# Designing a minibinder against fluorescence recovery protein

The binder covered a surface of bacterial fluorescence recovery protein made up of the N-terminal segment, a central loop with its flanking helices, and the C-terminal helix. All structures were computed, and each outcome was read from a model's assessment of the interface rather than measured.

Target sequence: MADLRWSHSEKEVARAAFDAALSRELAAIRKESVAMLERSATSVEVWQVHDFLSEKRDEVDRKYDYRYSVLISVFGRLLHEGWLNETDLTGISPEKLQLIQRSAAAWEKVDA

Starting binder: MKIIRIEDIDDLEEDIDLEVAKNVIENIEDDDDVLFVRLDDVAALFLDEGDRYYLFLLGDGIDELEVQAVSGLDEKTFKEYKKVYQYMFAEELQ

The predicted pose of the binder on its target:
């Protein structure tokens, strides 16, 4: 029997995992932005950093969707992209973990 | 036929939320685009109503699969998740 509802303890784990993945991704975006600025040779190239940040903001705003009905897909994507580790999800039911892992494998095919 | 807005429903743990989701499913029209995928006792239903896009997560109920969650999605997210779920359940068929 599969139960896709999130218990109180699962909601706590999910929130922590979601926030950790977001923090890791934002840190990586900041790091890349600094590297882009250090590589720029002309003043026009500064606008490439703006475009990068604008695209990343749109991506992050869409991807980090904290609704329990979509978290399987969200966490699957975050596992696939490397922002989330399986250990971050300790405490989530085996049924949800299996679906999240299958979602991560599916995201690999969508991106290929 | 009842028309119920479900765009604000993101977790269907209550009986009221389940009835709203059931009413949406019962009122699917001929011109709605529907994809239903099933793996054992869980399923996902992707509903494209033209100007609204929904994902329903279905699990075990009393006699049949029941809605356990529903989300309104933008078009881009809907198409991405639809592909993800197709790959998730296509591997089961192999």
């Amino acid at each position: 029997m599969a139960d896709l509802r999130w218990s109180h303890s699962e909601k706590e784990v999910a929130r922590a995992a979601f926030d950790a993945a977001l923090s890791r991704e934002l840190a990586a975006i900041r790091k890349e932005s600094v590297a882009m600025l250090e590589r720029s040779a002309t003043s026009v190239e500064v606008w490439q950093v703006h475009d990068f940040l604008s695209e990343k903001r749109d991506e992050v705003d869409r991807k980090y969707d904290y609704r329990y009905s979509v978290l399987i897909s969200v966490f699957g994507r975050l596992l696939h992209e490397g922002w989330l580790n399986e250990t971050d999800l300790t405490g989530i039911s085996p049924e949800k973990l299996q679906l999240i892992q299958r979602s991560a494998a599916a995201w690999e095919k969508v991106d290929a | 036929m009842k028309i119920i807005r479900i765009e604000d429903i993101d977790d269907l743990e209550e009986d009221i939320d389940l009835e709203v989701a059931k009413n949406v499913i019962e009122n699917i029209e001929d011109d709605d685009d529907v994809l239903f995928v099933r793996l054992d006792d869980v399923a996902a239903l992707f509903l494209d109503e033209g100007d609204r896009y929904y994902l329903f997560l279905l699990g075990d109920g009393i006699d049949e699969l029941e809605v356990q969650a529903v989300s309104g999605l933008d078009e881009k997210t809907f198409k991405e998740y639809k592909k993800v779920y197709q790959y998730m359940f296509a591997e089961e068929l192999q």

The starting binder's strands lay against target Leu4 and Ser69, while its second helix ran from target Arg62 to Val110. Each variant was built on, and compared with, the best design so far, called the incumbent.

## 1. D10Y, L73A and Y87F

Binder Asp10 had no steady contact, Leu73 grazed target Arg67 and Val70, and Tyr87 rested on target Ala106, Lys109 and Val110. Together the substitutions were predicted to be severely damaging. No reliable pose emerged, so the lost charge, smaller side chain and missing hydroxyl could not be weighed separately.

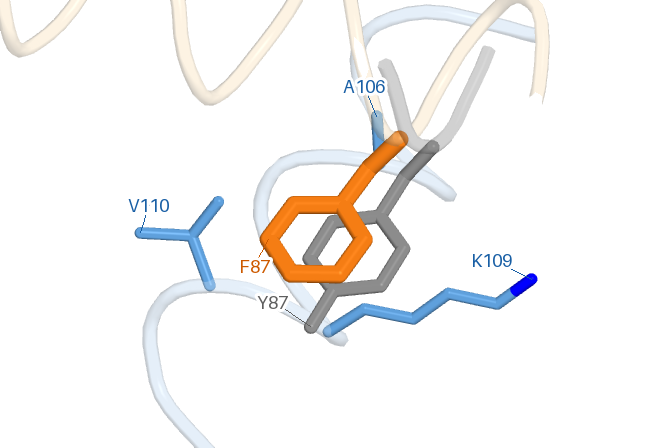
Y87F near target Ala106, Lys109 and Val110, with the old side chain gray, the new one orange and target residues blue. Dashes in these pictures mark polar contacts in a single prediction; some don't hold up in repeat predictions, and the text doesn't count them.

## 2. V42Q and S71Y

Binder Val42 packed against target Leu4, and binder Ser71 hydrogen-bonded to target Ser69. Predicted affinity was lower, and the variant could not be placed with confidence. Glutamine may have suited leucine poorly, or tyrosine may have been too bulky.

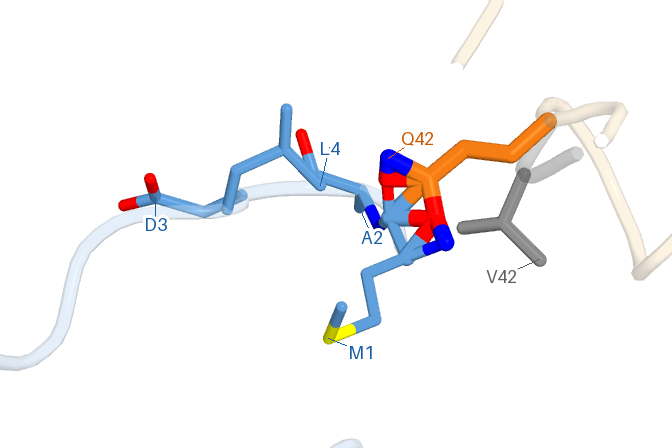
V42Q beside target Met1, Ala2, Asp3 and Leu4.

## 3. D10E and E13I

Of these binder loop residues, Asp10 had no lasting contact and Glu13 formed a salt bridge with target Lys11. The modelled interface improved, and both substitutions were kept. Glu10 took over the bridge, perhaps through its longer reach, while Ile13 made no steady contact. Binder Val42 also gained target Leu99.

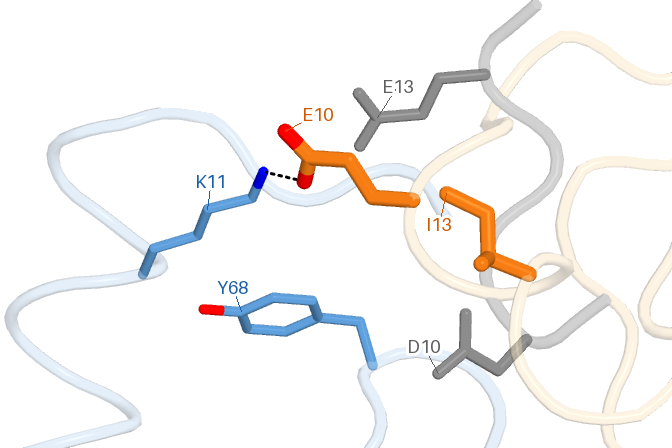
D10E and E13I near target Lys11 and Tyr68, with the old binder laid onto the new pose.

## 4. L39Y and G59A

On the binder's strands, Leu39 lay against target Arg102 and Gly59 only brushed target Ala2. The variant was expected to be a stronger binder and became the incumbent. Tyr39 packed against target Leu99 and Arg102 and hydrogen-bonded to Gln98, while Ala59 met target Ala2. Either the hydroxyl-bearing ring or the added methyl could have helped by filling space.

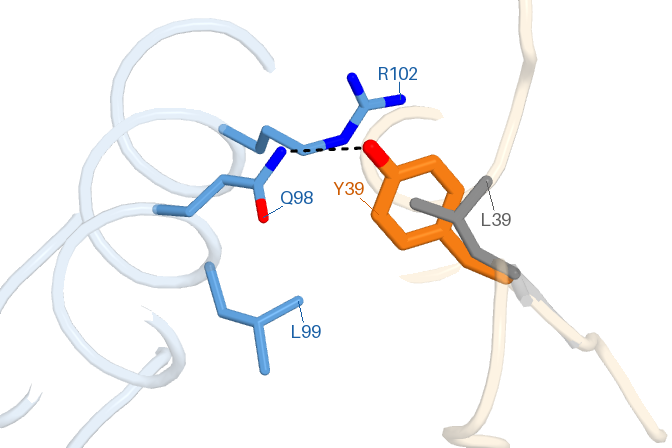
L39Y with target Gln98, Leu99 and Arg102.

## 5. V42P and S71N

Binder Val42 now touched target Leu4 and Leu99, and Ser71 still bonded to target Ser69. The modelled interface deteriorated sharply. Asn71 kept that bond and reached target Arg67, but Pro42 lost Leu99, and binder Tyr39 lost its Gln98 bond and Arg102 packing. Proline, lacking a backbone NH, may have distorted the strand.

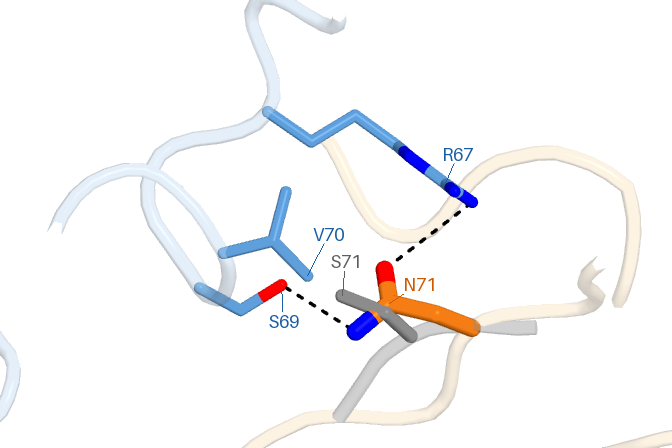
S71N with target Arg67, Ser69 and Val70.

## 6. L12E and E14D

In the binder's early loop, Leu12 had no consistent partner and Glu14 leaned on target Arg67. Predicted affinity was far lower, with no dependable pose. Extra charge in an already acidic loop was one possible cause.

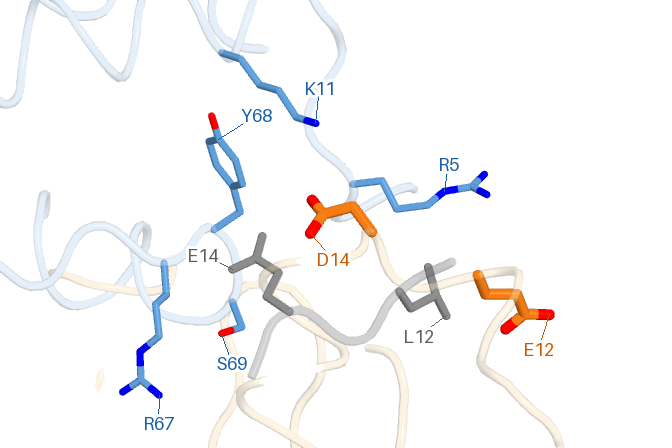
L12E and E14D near target Arg5, Lys11, Arg67, Tyr68 and Ser69, with the variant laid onto the earlier design's pose.

## 7. L55G and M88F

Binder Leu55 skimmed target Ser69 and Val70. Binder Met88 packed against target Ile72, Arg102 and Ser103, its backbone bonding to Arg102. This pair was predicted to be highly damaging, and the model settled on no clear arrangement. Glycine may have loosened the strand, or the rigid ring may have fitted worse than flexible methionine.

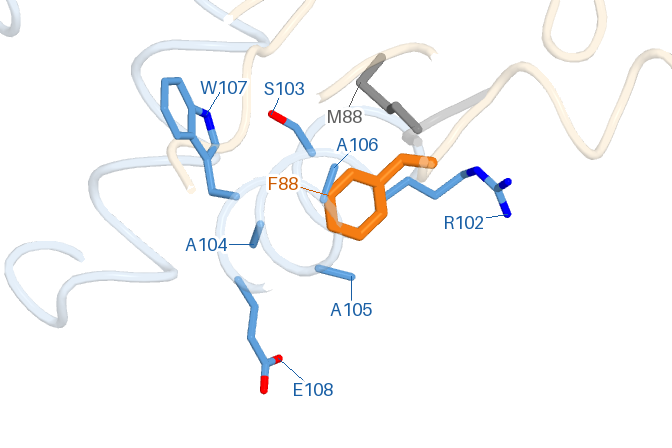
M88F by target residues Arg102 to Glu108, with the variant laid onto the earlier design's pose.

## 8. L55P and D60E

Both binder residues made only glancing contact, Leu55 with target Ser69 and Val70, and Asp60 with target Met1. A much weaker binder was expected, and its placement was uncertain. This second loss involving Leu55 suggested a role in supporting the binder's sheet.

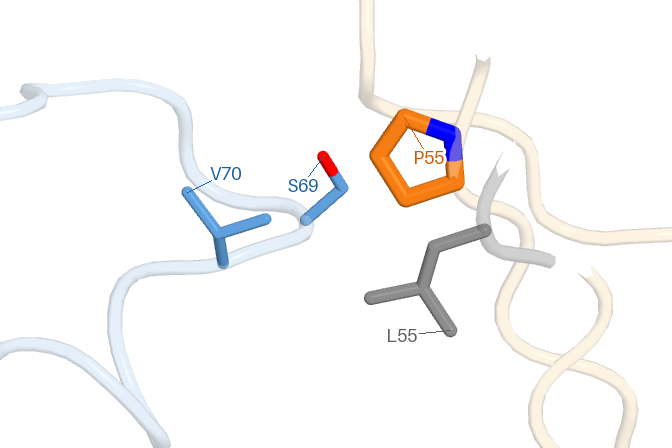
L55P near target Ser69 and Val70.

## 9. K83R

Lys83, on the binder's second helix, just reached target Val110. The substitution was predicted to be advantageous and was carried forward. Arg83 packed against Val110, so the benefit probably came from its longer, broader side chain, the charge being unchanged. Binder Ala59 also gained target Met1, and binder Gln68 bonded to the backbone of target Ala2.

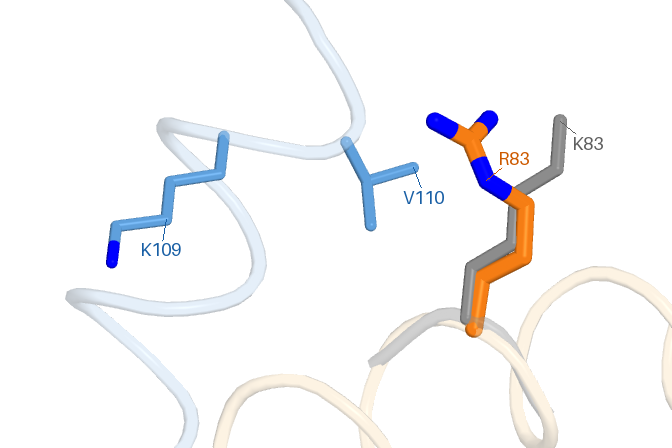
K83R beside target Lys109 and Val110.

## 10. D15N, V42T and V70I

Binder Asp15 formed a salt bridge with target Arg67, Val42 sat on target Leu4 and Leu99, and binder Val70 grazed target Ser69. Predicted affinity fell steeply. Neutral Asn15 lost the bridge, Thr42 lost Leu99, and Ile70 added nothing. Binder Asp11 and Glu14 also lost contacts, suggesting that the acidic loop had come loose.

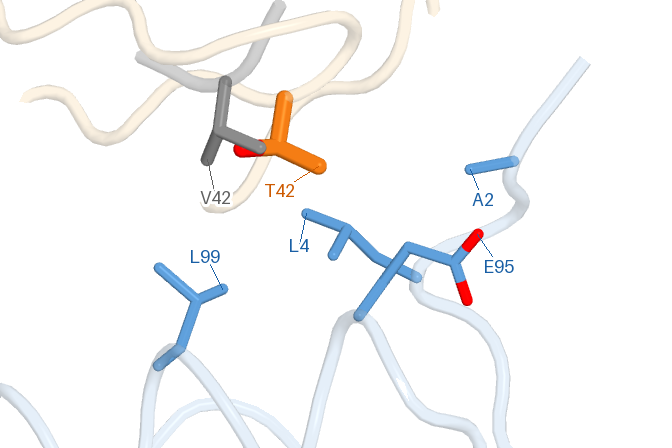
V42T with target Ala2, Leu4, Glu95 and Leu99.

## 11. E80T and F89V

Binder Glu80 formed salt bridges with target Arg62 and Arg77 and touched Trp107, while binder Phe89 packed against target Leu99. The modelled interface deteriorated greatly, leaving no trustworthy pose. Both replacements were smaller and β-branched, which may have cost packing or helix stability.

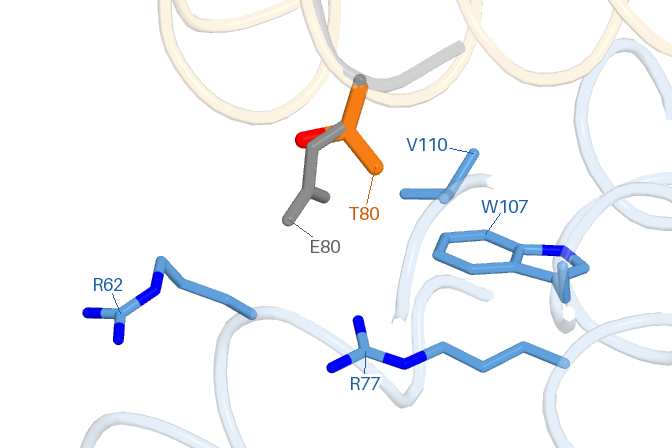
E80T among target Arg62, Arg77, Trp107 and Val110.

## 12. V42N and E80Y

Binder Val42 contacted target Leu4 and Leu99, and Glu80 contacted target Arg62, Arg77 and Trp107. The variant was expected to bind far more weakly. Tyr80 packed against Trp107 and Val110 without the salt bridges. Asn42 lost Leu99, and nearby hydrogen bonds to target Gln98 and Ala2 disappeared, again hinting that position 42 preferred a nonpolar side chain.

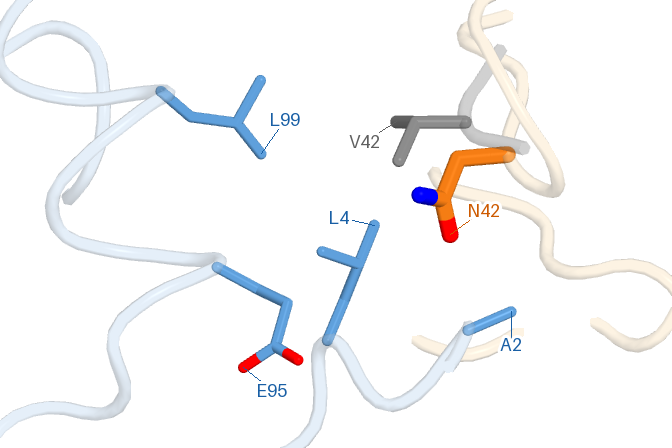
V42N with target Ala2, Leu4, Glu95 and Leu99.

## 13. R83V and Y87M

Binder Arg83 and Tyr87 both lay on target Val110, with Tyr87 also covering Ala106 and Lys109. Replacing them was predicted to be very damaging. Val83 scarcely reached Val110 and Met87 lost Lys109, so thinner coverage of the target's last helix was a likely cause. Binder Asp11 and Glu14 lost contacts too.

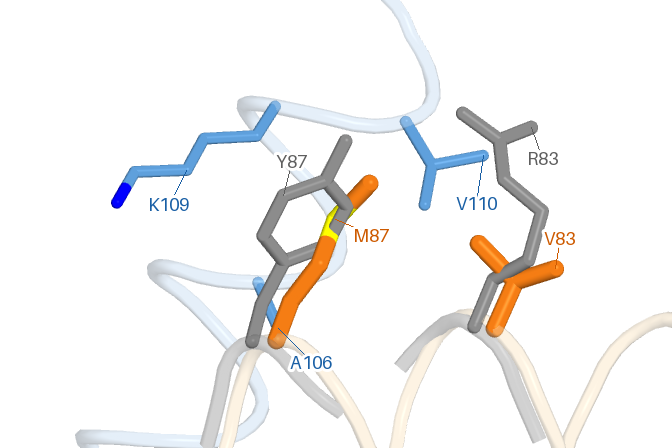
R83V and Y87M facing target Ala106, Lys109 and Val110.

## 14. V70M and Y87R

Binder Val70 lightly touched target Ser69, while Tyr87 spanned target Ala106, Lys109 and Val110. Predicted affinity was much lower, and no convincing pose was found. Arginine might have been repelled by Lys109, though every replacement of Tyr87, charged or not, had accompanied a large loss.

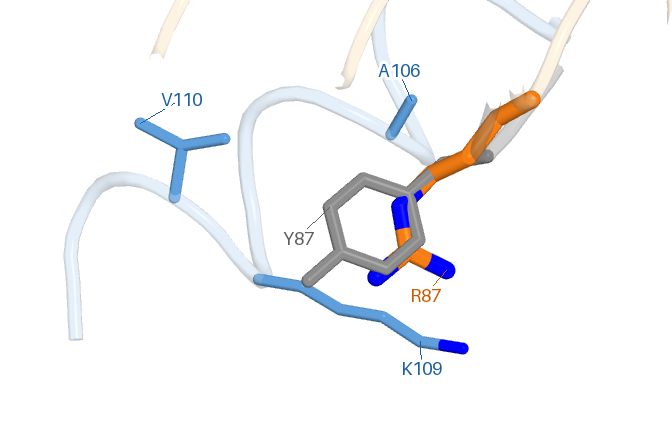
Y87R near target Ala106, Lys109 and Val110.

## 15. E14D, K76E and T77D

Binder Glu14 packed against target Arg67 and Tyr68 and bonded to the Tyr68 backbone. Binder Lys76 sat against the like-charged target Arg62, to which binder Thr77 hydrogen-bonded. The modelled interface improved, and all three substitutions entered the incumbent.

Glu76 and Asp77 both formed salt bridges with Arg62, and Asp77 added one with Arg67 despite lying near target Asp65. Turning repulsion into attraction plausibly helped. Asp14 kept the backbone bond and Arg67 contact, while binder Leu12 settled against target Arg5, Trp6 and Tyr68. In hindsight, L12E looked the likelier cause of the loss in variant 6.

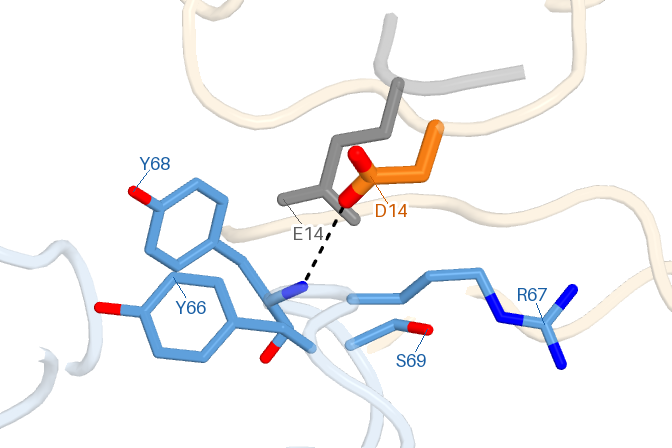
E14D beside target Tyr66, Arg67, Tyr68 and Ser69.

## 16. S71A

Binder Ser71 hydrogen-bonded to target Ser69. With alanine there, a weaker binder was expected. Ala71 only grazed target Arg67 and Ser69, and binder Tyr39 lost a bond to target Arg102. The hydroxyl appeared useful, although variant 5 had fared badly even with a bond to Ser69 retained.

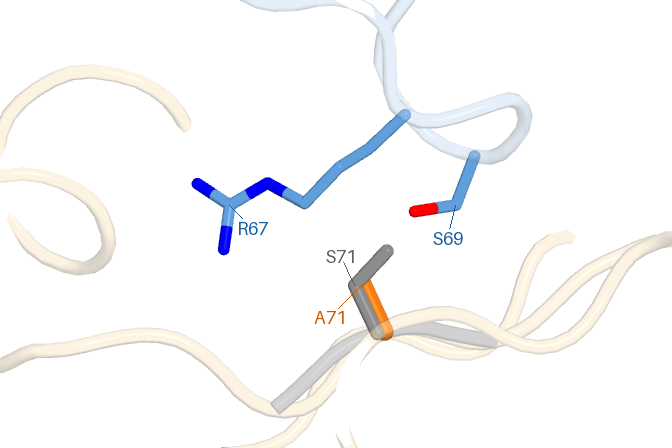
S71A next to target Arg67 and Ser69.

## 17. E76R

Binder Glu76 packed against target Arg62 and formed a salt bridge with it. The charge reversal was predicted to be damaging. Arg76 kept the packing but brought positive charges together, supporting the inference that this position favored an acid.

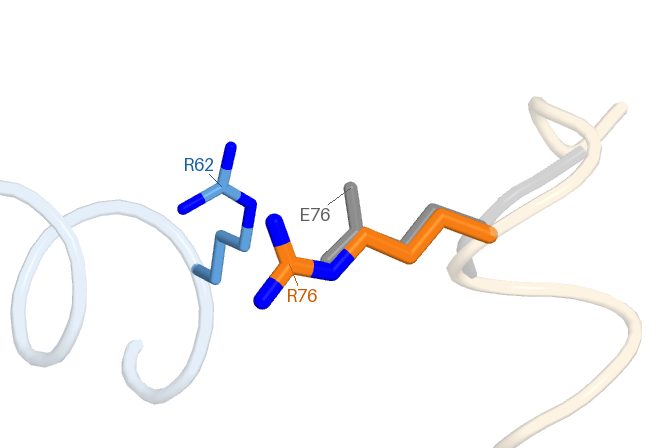
E76R beside target Arg62.

## 18. E80N

In this incumbent, binder Glu80 packed against target Trp107 but no longer showed its earlier salt bridges. The substitution was predicted to be tolerated, with essentially no change, and was not adopted. Asn80 left Trp107 and only brushed target Arg62. Glu80 seemed dispensable here, perhaps because binder Glu76 and Asp77 now paired with Arg62.

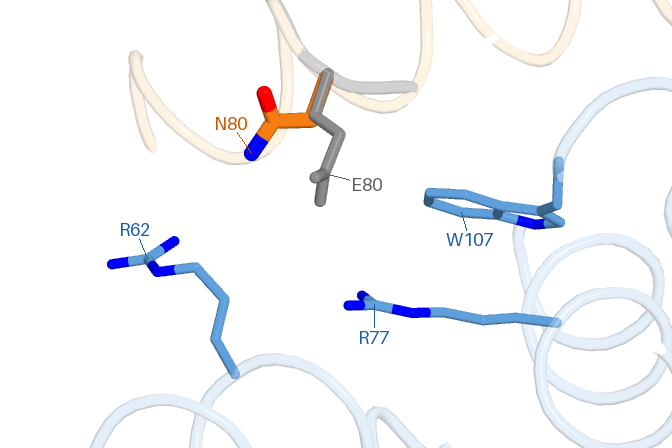
E80N near target Arg62, Arg77 and Trp107.

## The final design and the target's preferences

Variant 15 was the best overall, carrying D10E, E13I, E14D, L39Y, G59A, K76E, T77D and K83R. Its modelled interface was confidently placed and far better than the starting one.

Final binder: MKIIRIEDIEDLIDDIDLEVAKNVIENIEDDDDVLFVRYDDVAALFLDEGDRYYLFLLADGIDELEVQAVSGLDEEDFKEYKRVYQYMFAEELQ

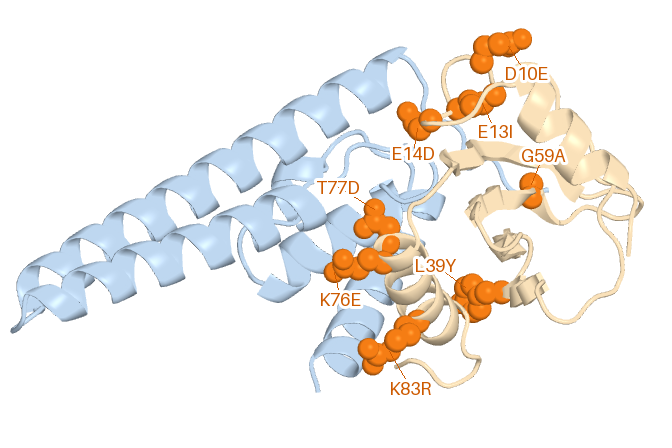
The final complex, with the target pale blue, the binder pale orange and side chains that differ from the start as orange spheres.

The predictions favored acids facing the target's basic residues: binder Glu76 and Asp77 at Arg62, Asp15 and Asp77 at Arg67, and Asp11 at Lys11. Along the binder's strands, they favored a hydroxyl at position 71 for target Ser69, tyrosine at 39 for target Gln98 and Arg102, valine at 42 for target Leu4 and Leu99, and alanine at 59 for target Met1 and Ala2. Large side chains suited the target's last helix, which was covered by binder Arg83, Tyr87 and Met88.

The predictions argued most directly against a positive charge at binder position 76 or removal of the Ser71 hydroxyl, both tested alone. They also disfavored polar residues at 42, proline or glycine in place of hydrophobic strand residues, and replacement of Leu12 or Tyr87, though that evidence came only from combined substitutions.